# Mutations at the interface between a nanobody and VacJ

## The starting design

The starting design is a 126-residue nanobody (VHH) modelled against VacJ from Marinilabiliales, or possibly one domain of that protein.

Target sequence: MLNTINRDALIIIPKQPLLDWVNYIYPEAPVTMESLGKHDHGNVYLIPETDHPDDALNYLRKNMELYFETELFDWCTDDKLWPKPLTWELFERWFDYSIQSVVVDMAKGPIMKDEY

Starting nanobody sequence: QVQLQESGGGLVQAGGSLRLSCAASGSVSSIKIVGWYRQAPGKEREFVAGINLYRRTKYADSVKGRFTISRDNAKNTVYLQMNSLKPEDTAVYYCAVNMGSKLWYYIGLVSVMDYWGQGTQVTVSS

Computed backbone of the complex, before any changes:
């Protein structure tokens, strides 16, 4: 029927400072918060399930560089153009985030991890 | 590093069809976006069609309804089915890939693509 999974969902959404950086790199086609679209403006990461909300935030803080780099790479594959250093303070200025502990798989069949 | 090889080009009469293939090798798991571009003699390289990892597609206005982009993940191959070909479709066709999923917003810009194939000639005679 309803199938919860043993993962939390980490949602990361760009804020204006990230878009300012992207628009500096690609000035010929600027993007705005509005142009990102209403339904697909952030990434969802399945992260290990935690027992408490504090543990989920600690997980994110501990692994922040991985998620920051993943977000930057989505927009620019040349890491010479990335901001440095990647700090928690910078992460919080550039992104909103949310961690959800109840994730329900409404699809039939197993979750597949595709390689492209 | 990713290597791309186009195939399927050739000479065809107007109204005919061709299917181009773009086979990828190397670090293929990193590819997020695939595009087809073309360059006629004396002209700038221009966007034709693109597909992302969610199977969303985009087409240049000049090919909408005639061309279809698709992919076969098992073969790491992207196809461009070209129907109702016209002499103005004559060009060298290139595939190109991008590793950043958000660069989908920029797929019409040649300058943002990470890796390119060597091209395959398509010639449409009247």
């Amino acid at each position: 029927m309803l199938n919860t999974i043993n993962r939390d969902a980490l949602i990361i959404i760009p804020k204006q400072p990230l878009l300012d950086w992207v628009n500096y790199i690609y000035p010929e086609a600027p993007v705005t918060m509005e142009s990102l679209g209403k339904h697909d403006h952030g990434n969802v990461y399945l992260i290990p399930e935690t027992d408490h909300p504090d543990d989920a935030l600690n997980y994110l803080r501990k692994n922040m560089e991985l998620y920051f780099e993943t977000e930057l790479f989505d927009w620019c594959t040349d890491d010479k153009l990335w901001p440095k250093p990647l700090t928690w303070e910078l992460f919080e200025r550039w992104f909103d985030y949310s961690i959800q502990s109840v994730v329900v798989d409404m699809a039939k069949g197993p979750i597949m991890k595709d390689e492209y | 590093q990713v290597q791309l090889q186009e195939s399927g080009g050739g000479l065809v009469q107007a109204g005919g069809s061709l299917r181009l293939s773009c086979a990828a090798s190397g670090s293929v798991s990193s590819i997020k976006i695939v595009g087809w571009y073309r360059q006629a003699p004396g002209k700038e390289r221009e966007f034709v069609a693109g597909i992302n990892l969610y199977r969303r597609t985009k087409y240049a206005d000049s090919v909408k309804g005639r061309f279809t982009i698709s992919r076969d993940n098992a073969k790491n191959t992207v196809y461009l089915q070209m129907n109702s070909l016209k002499p103005e479709d004559t060009a060298v066709y290139y595939c190109a890939v991008n590793m950043g999923s958000k660069l989908w917003y920029y797929i019409g810009l040649v300058s943002v693509m990470d890796y390119w194939g060597q091209g395959t000639q398509v010639t449409v005679s009247s």

Residues are numbered sequentially along each chain, without an antibody numbering scheme. All structures are computed, and the effect of each mutation is inferred from prediction rather than measured.

The nanobody meets VacJ mainly through CDR3. Its Ser101 and Lys102 form backbone hydrogen bonds with target Asp74, while Leu103, Tyr105 and Tyr106 gather around target Trp75. Tyr106 also lies against Val22, Tyr26, Ala29 and Val31, a largely hydrophobic patch on the target. Nanobody Met99 rests on target Phe73, and Asp114 hydrogen-bonds to target Thr77. Outside CDR3, Ser29, Leu53 and Asn73 touch target Tyr116.

## CDR3 and the neighbouring CDR2

For the mutant S101R, the predicted outcome is essentially no change in affinity. Ser101 holds target Asp74 through both backbone and side-chain hydrogen bonds. Arginine keeps the backbone bond, lies against Asp74 and forms a salt bridge with it. The charge pairing may simply substitute for what serine provides, and the starting design is kept.

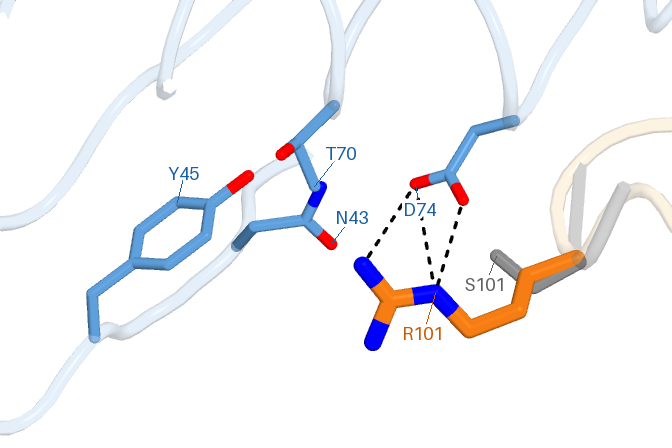
S101R beside target Asn43, Thr70 and Asp74, with the old side chain in gray, the new one in orange and target residues in blue. Only one of the repeated predictions is pictured each time, with dashes for its possible hydrogen bonds; the text follows the consensus of the predictions, so the two can differ.

If Y106W is introduced, binding is expected to be severely impaired. Tyr106 spans the target patch from Val22 to Trp75, whereas the tryptophan mutant cannot be placed reliably on the target. The larger ring system may not fit, although there are no dependable new contacts to confirm this. The mutation is dropped.

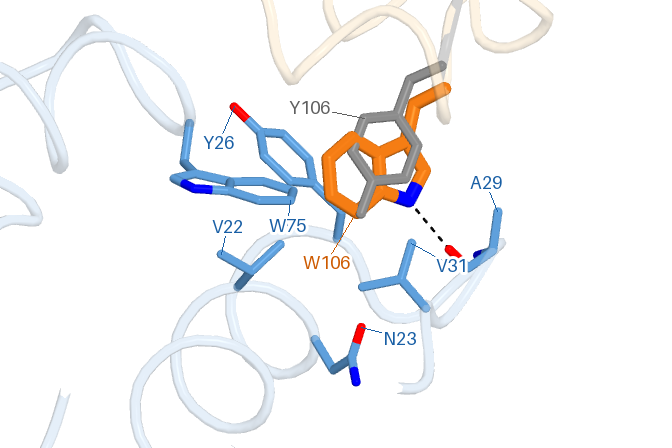
Y106W with target Val22, Tyr26, Ala29, Val31 and Trp75.

L53W raises predicted binding. In CDR2, Leu53 touches target Tyr116, but tryptophan makes no persistent contact with VacJ. Elsewhere, nanobody Lys102 gains a salt bridge to target Asp74, so the benefit may be indirect. This mutant becomes the best design so far.

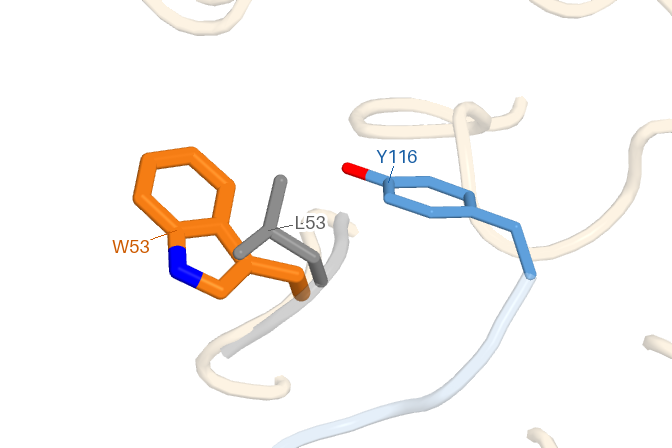
L53W and target Tyr116.

With Y54K, the modelled association seems to hold. The CDR2 residue Tyr54 rests against target Asp40. Lysine could in principle pair with that carboxylate, but it settles into no lasting contact. The tyrosine contact appears dispensable, and the L53W design stays in place.

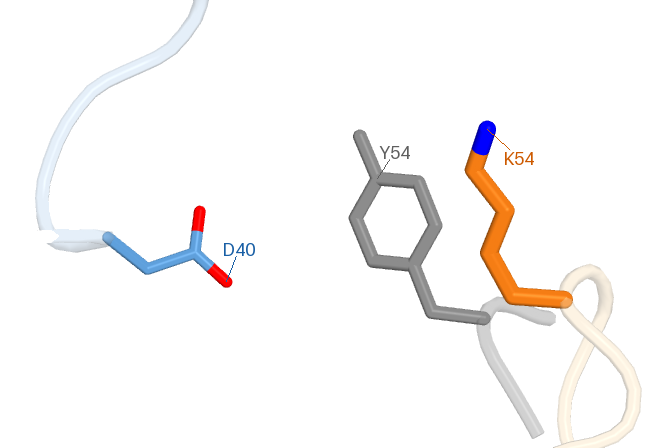
Y54K and target Asp40.

The double mutant Y106F/L109R is predicted to reduce affinity. Phenylalanine at CDR3 position 106 lacks the tyrosine hydroxyl and loses target Ala29, while keeping the rest of the patch. Further along the loop, Leu109 lies against target Glu28; arginine forms a salt bridge there and also reaches Tyr26. The new charge pair does not secure a gain, but the loss cannot be assigned to either mutation. Neither is kept.

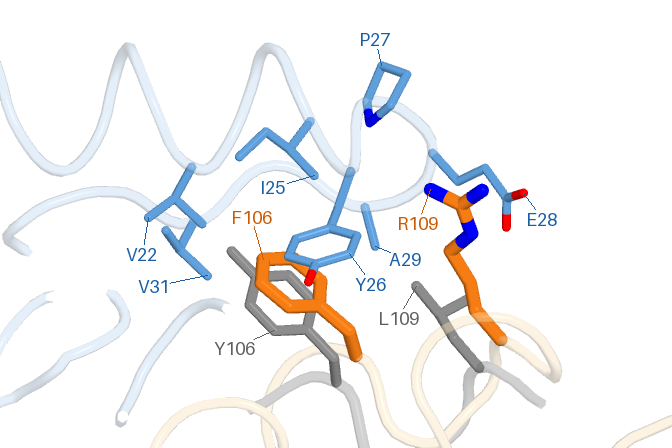
Y106F/L109R with target Val22, Tyr26, Glu28, Ala29 and Val31.

Y54K/S101A is predicted to bind better than the best design so far. Lys54 again gives up the contact with target Asp40. Ala101 keeps the backbone bond to target Asp74 but has no hydroxyl to offer, and the salt bridge from nanobody Lys102 to Asp74 also disappears, so the contacts do not explain the gain. Because Y54K alone is computed to be neutral in the same design, the benefit probably comes from S101A or from the combination. Both mutations are carried forward.

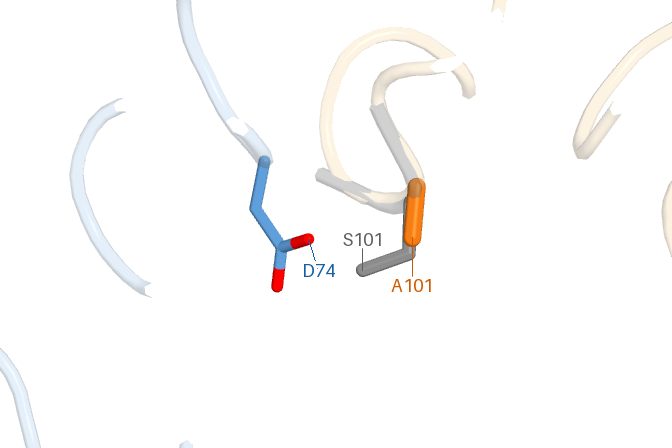
S101A and target Asp74.

## Around target Phe73, Tyr26 and Leu36

For G100I/Y106L, the prediction is a large loss of affinity. Gly100 in CDR3 only grazes target Phe73, Asp74 and Thr77, whereas isoleucine presses against Phe73 and Asp74. Leu106 keeps target Tyr26, Val31 and Trp75 but loses Val22 and Ala29. Nearby, nanobody Met99 leaves Phe73, and both Ala101 and Leu103 lose their backbone bonds to Asp74. A branched side chain at position 100 may push the loop off the target, though this mutant alone cannot separate the two mutations. The pair is discarded.

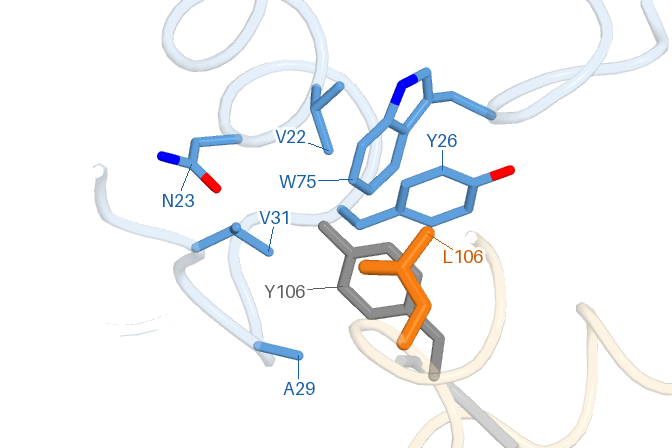
Y106L with target Val22, Tyr26, Ala29, Val31 and Trp75.

Introducing Y106R is expected to impair binding. Arginine still lies along target Val22, Tyr26 and Val31, and it hydrogen-bonds to Asn23 and the backbones of Tyr26 and Ala29. However, it loses the tyrosine's packing against Ala29 and Trp75. The polar bonds may not repay the cost of placing a charge on a hydrophobic surface, and the mutation is not adopted.

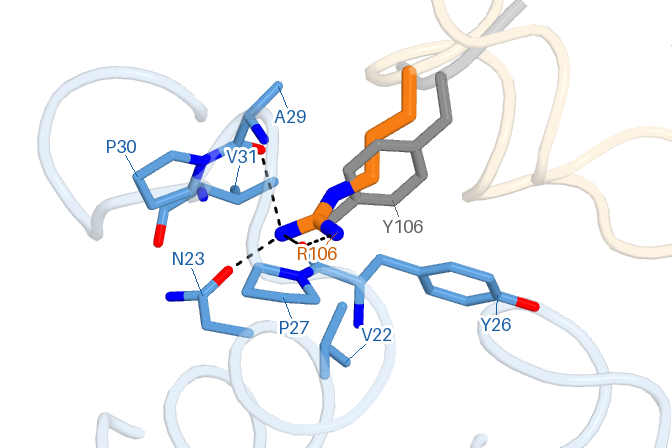
Y106R with target Val22, Asn23, Tyr26, Ala29 and Val31.

G100D sharply lowers predicted binding. Glycine sits in light contact with target Phe73, Asp74 and Thr77, and with aspartate no trustworthy bound arrangement emerges. A carboxylate here could be repelled by Asp74. Together with the isoleucine mutant, the result also suggests that the loop needs glycine's small size or backbone freedom. Gly100 stays.

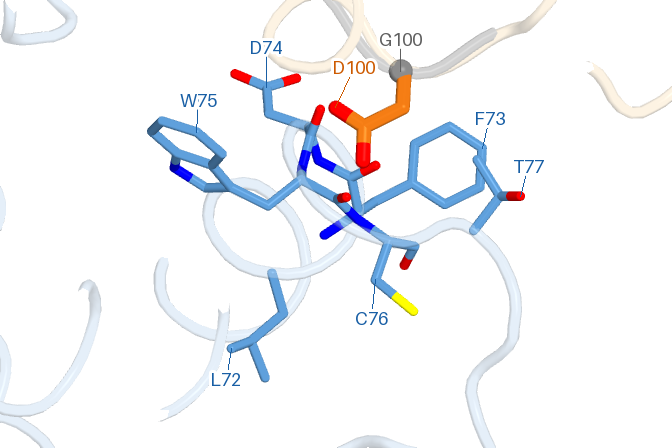
G100D laid onto the earlier design's pose, with target Phe73, Asp74, Trp75 and Thr77.

With V28T/Y105L, the computed association appears about as strong as before. Val28 in CDR1 only brushes target Tyr116, and threonine makes no consistent contact. In CDR3, Tyr105 packs against target Leu36 and Trp75 and hydrogen-bonds to the Leu36 backbone; leucine retains only Trp75. The link to Leu36 therefore seems nonessential, unless the mutations offset each other. The best design so far is unchanged.

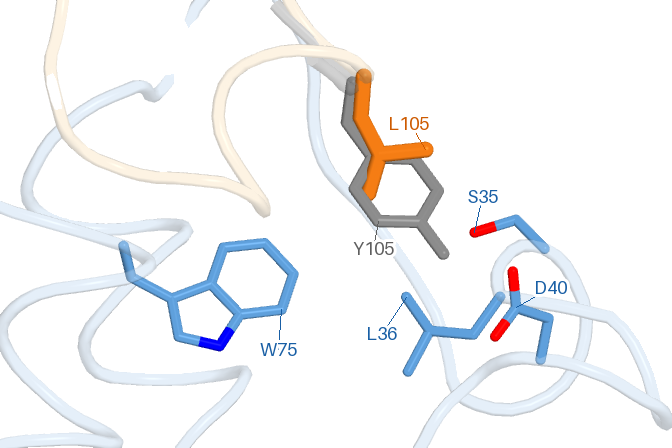
Y105L with target Ser35, Leu36, Asp40 and Trp75.

Y106G/L109W is predicted to be strongly affinity-reducing. Glycine at position 106 leaves only a faint contact with target Ala29, while Trp109 keeps the leucine's contact with target Glu28 and adds Ala29. Uncovering the hydrophobic patch is a plausible cause, although the tryptophan may also contribute. Both mutations are set aside.

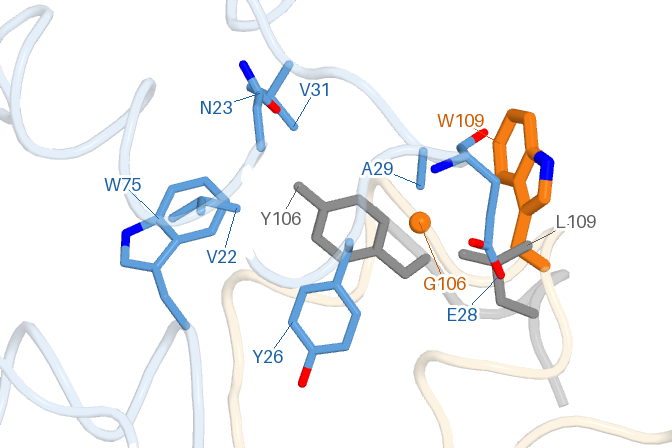
Y106G/L109W with target Val22, Tyr26, Glu28, Ala29, Val31 and Trp75.

## The surfaces flanking target Trp75

N98T/K102R is expected to bind more tightly than the best design so far. At CDR3 position 98, asparagine and threonine alike only skim target Thr77. Arg102 preserves the lysine's backbone bond to target Asp74 and its packing on Asp74 and Trp75. It also touches His41 and hydrogen-bonds to Asn43 and the backbones of Asp40 and Gly42, while nanobody Asp114 now packs against Thr77. The guanidinium group can donate hydrogen bonds in several directions, which may suit this target loop, but neither mutation is tested alone. Both are carried forward.

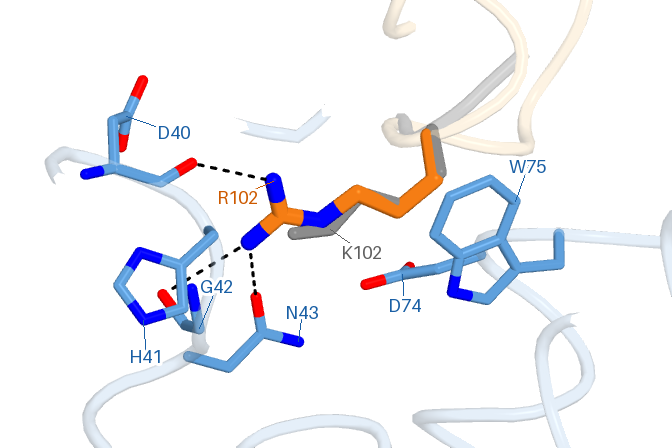
K102R with target Asp40, His41, Gly42, Asn43, Asp74 and Trp75.

For L103R, the predicted outcome is a loss of affinity. Leu103 in CDR3 packs against target Tyr26 and Trp75. Arginine keeps Trp75 and the backbone bond to Asp74, touches Cys76, and hydrogen-bonds to Tyr26, Thr77 and the Trp75 backbone. It no longer packs on Tyr26, and its broad guanidinium group may fit poorly among these residues despite the added bonds. The mutation is dropped.

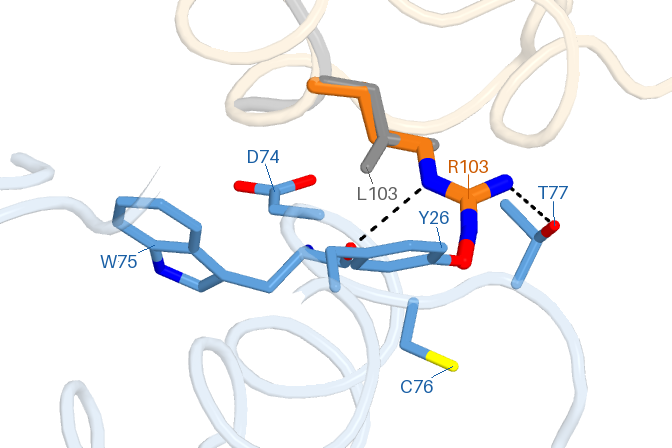
L103R with target Tyr26, Asp74, Trp75, Cys76 and Thr77.

If Y106H is introduced, binding is expected to change little. Histidine loses target Val22 and Val31, but keeps Tyr26, Ala29 and Trp75 and adds a hydrogen bond to the Ala29 backbone. That bond may compensate for the smaller ring's reduced coverage. The mutation is not carried forward.

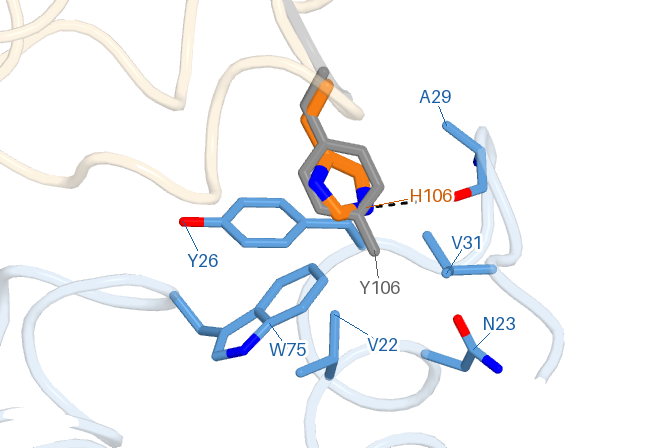
Y106H with target Val22, Tyr26, Ala29, Val31 and Trp75.

L103K keeps predicted binding steady. Lysine gives up the leucine's contact with target Tyr26, lies along Trp75, Cys76 and Thr77, and hydrogen-bonds to Thr77, with the Asp74 backbone bond intact. Nanobody Tyr105 gains target Val31 and a bond to the Leu36 backbone, while Tyr106 leaves Ala29 and bonds to the Trp75 backbone. Neither positive charge nor lost Tyr26 packing alone can therefore explain the arginine result; the slimmer lysine may be easier to accommodate. Leu103 is retained.

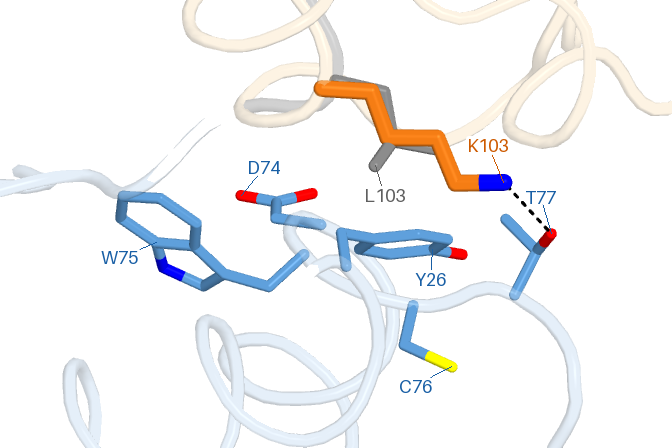
L103K with target Tyr26, Asp74, Trp75, Cys76 and Thr77.

With Y106L alone, the modelled association seems to improve. Leucine covers target Tyr26, Ala29 and Val31, giving up Val22 and Trp75. Nanobody Tyr105 gains hydrogen bonds to the backbones of target Leu36 and Asp40, and Leu109 reaches Ala29. A compact hydrophobic side chain may let its neighbours settle more closely. The result also points to G100I as the main liability in G100I/Y106L, although that mutant lacks N98T/K102R. Y106L is kept.

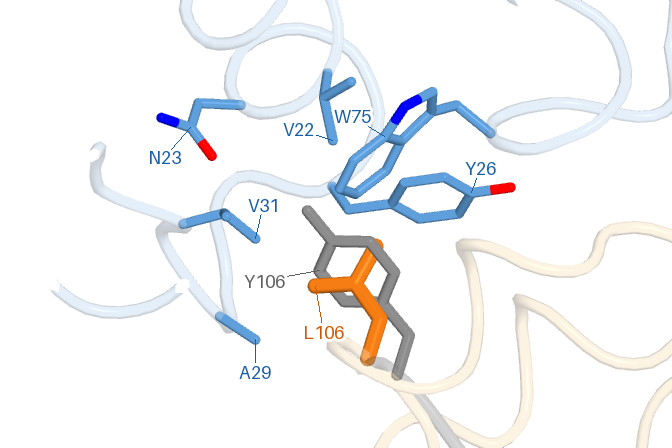
Y106L with target Val22, Tyr26, Ala29, Val31 and Trp75.

## The whole complex

The best design overall is L53W/Y54K/N98T/S101A/K102R/Y106L. It is predicted to bind far better than the starting design, and its interface is modelled with confidence.

Final nanobody sequence: QVQLQESGGGLVQAGGSLRLSCAASGSVSSIKIVGWYRQAPGKEREFVAGINWKRRTKYADSVKGRFTISRDNAKNTVYLQMNSLKPEDTAVYYCAVTMGARLWYLIGLVSVMDYWGQGTQVTVSS

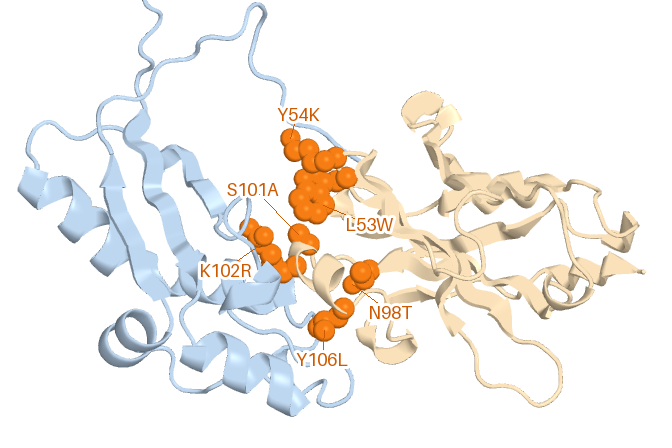
The whole final complex, with VacJ in pale blue, the nanobody in pale orange and the side chains that differ from the start as orange spheres.

## What VacJ asks of a binder

The predictions favor a CDR3 whose backbone at positions 101 to 103 hydrogen-bonds to target Asp74, preceded by glycine at 100. Alanine suffices at 101, and arginine at 102 reaches the target loop from Asp40 to Asn43. Around this anchor, nanobody Met99 covers target Phe73, Asp114 bonds to target Thr77, and Arg56 in CDR2 pairs with target Asp40.

Beside the anchor, the predictions favor hydrophobic coverage. Leu103 and Tyr105 lie on target Trp75, although lysine at 103 and leucine at 105 appear tolerable. Leucine is the favored side chain at 106, where tyrosine and histidine also serve, and it joins nanobody Leu109 and Val112 over the target's Tyr26 patch.

The predictions disfavor aspartate and probably isoleucine at 100, arginine at 103, and tryptophan, arginine or probably glycine at 106. Additional salt bridges and hydrogen bonds do not reliably improve computed binding, so the favored design preserves the backbone fit at target Asp74 and covers the adjacent patch with side chains of moderate size.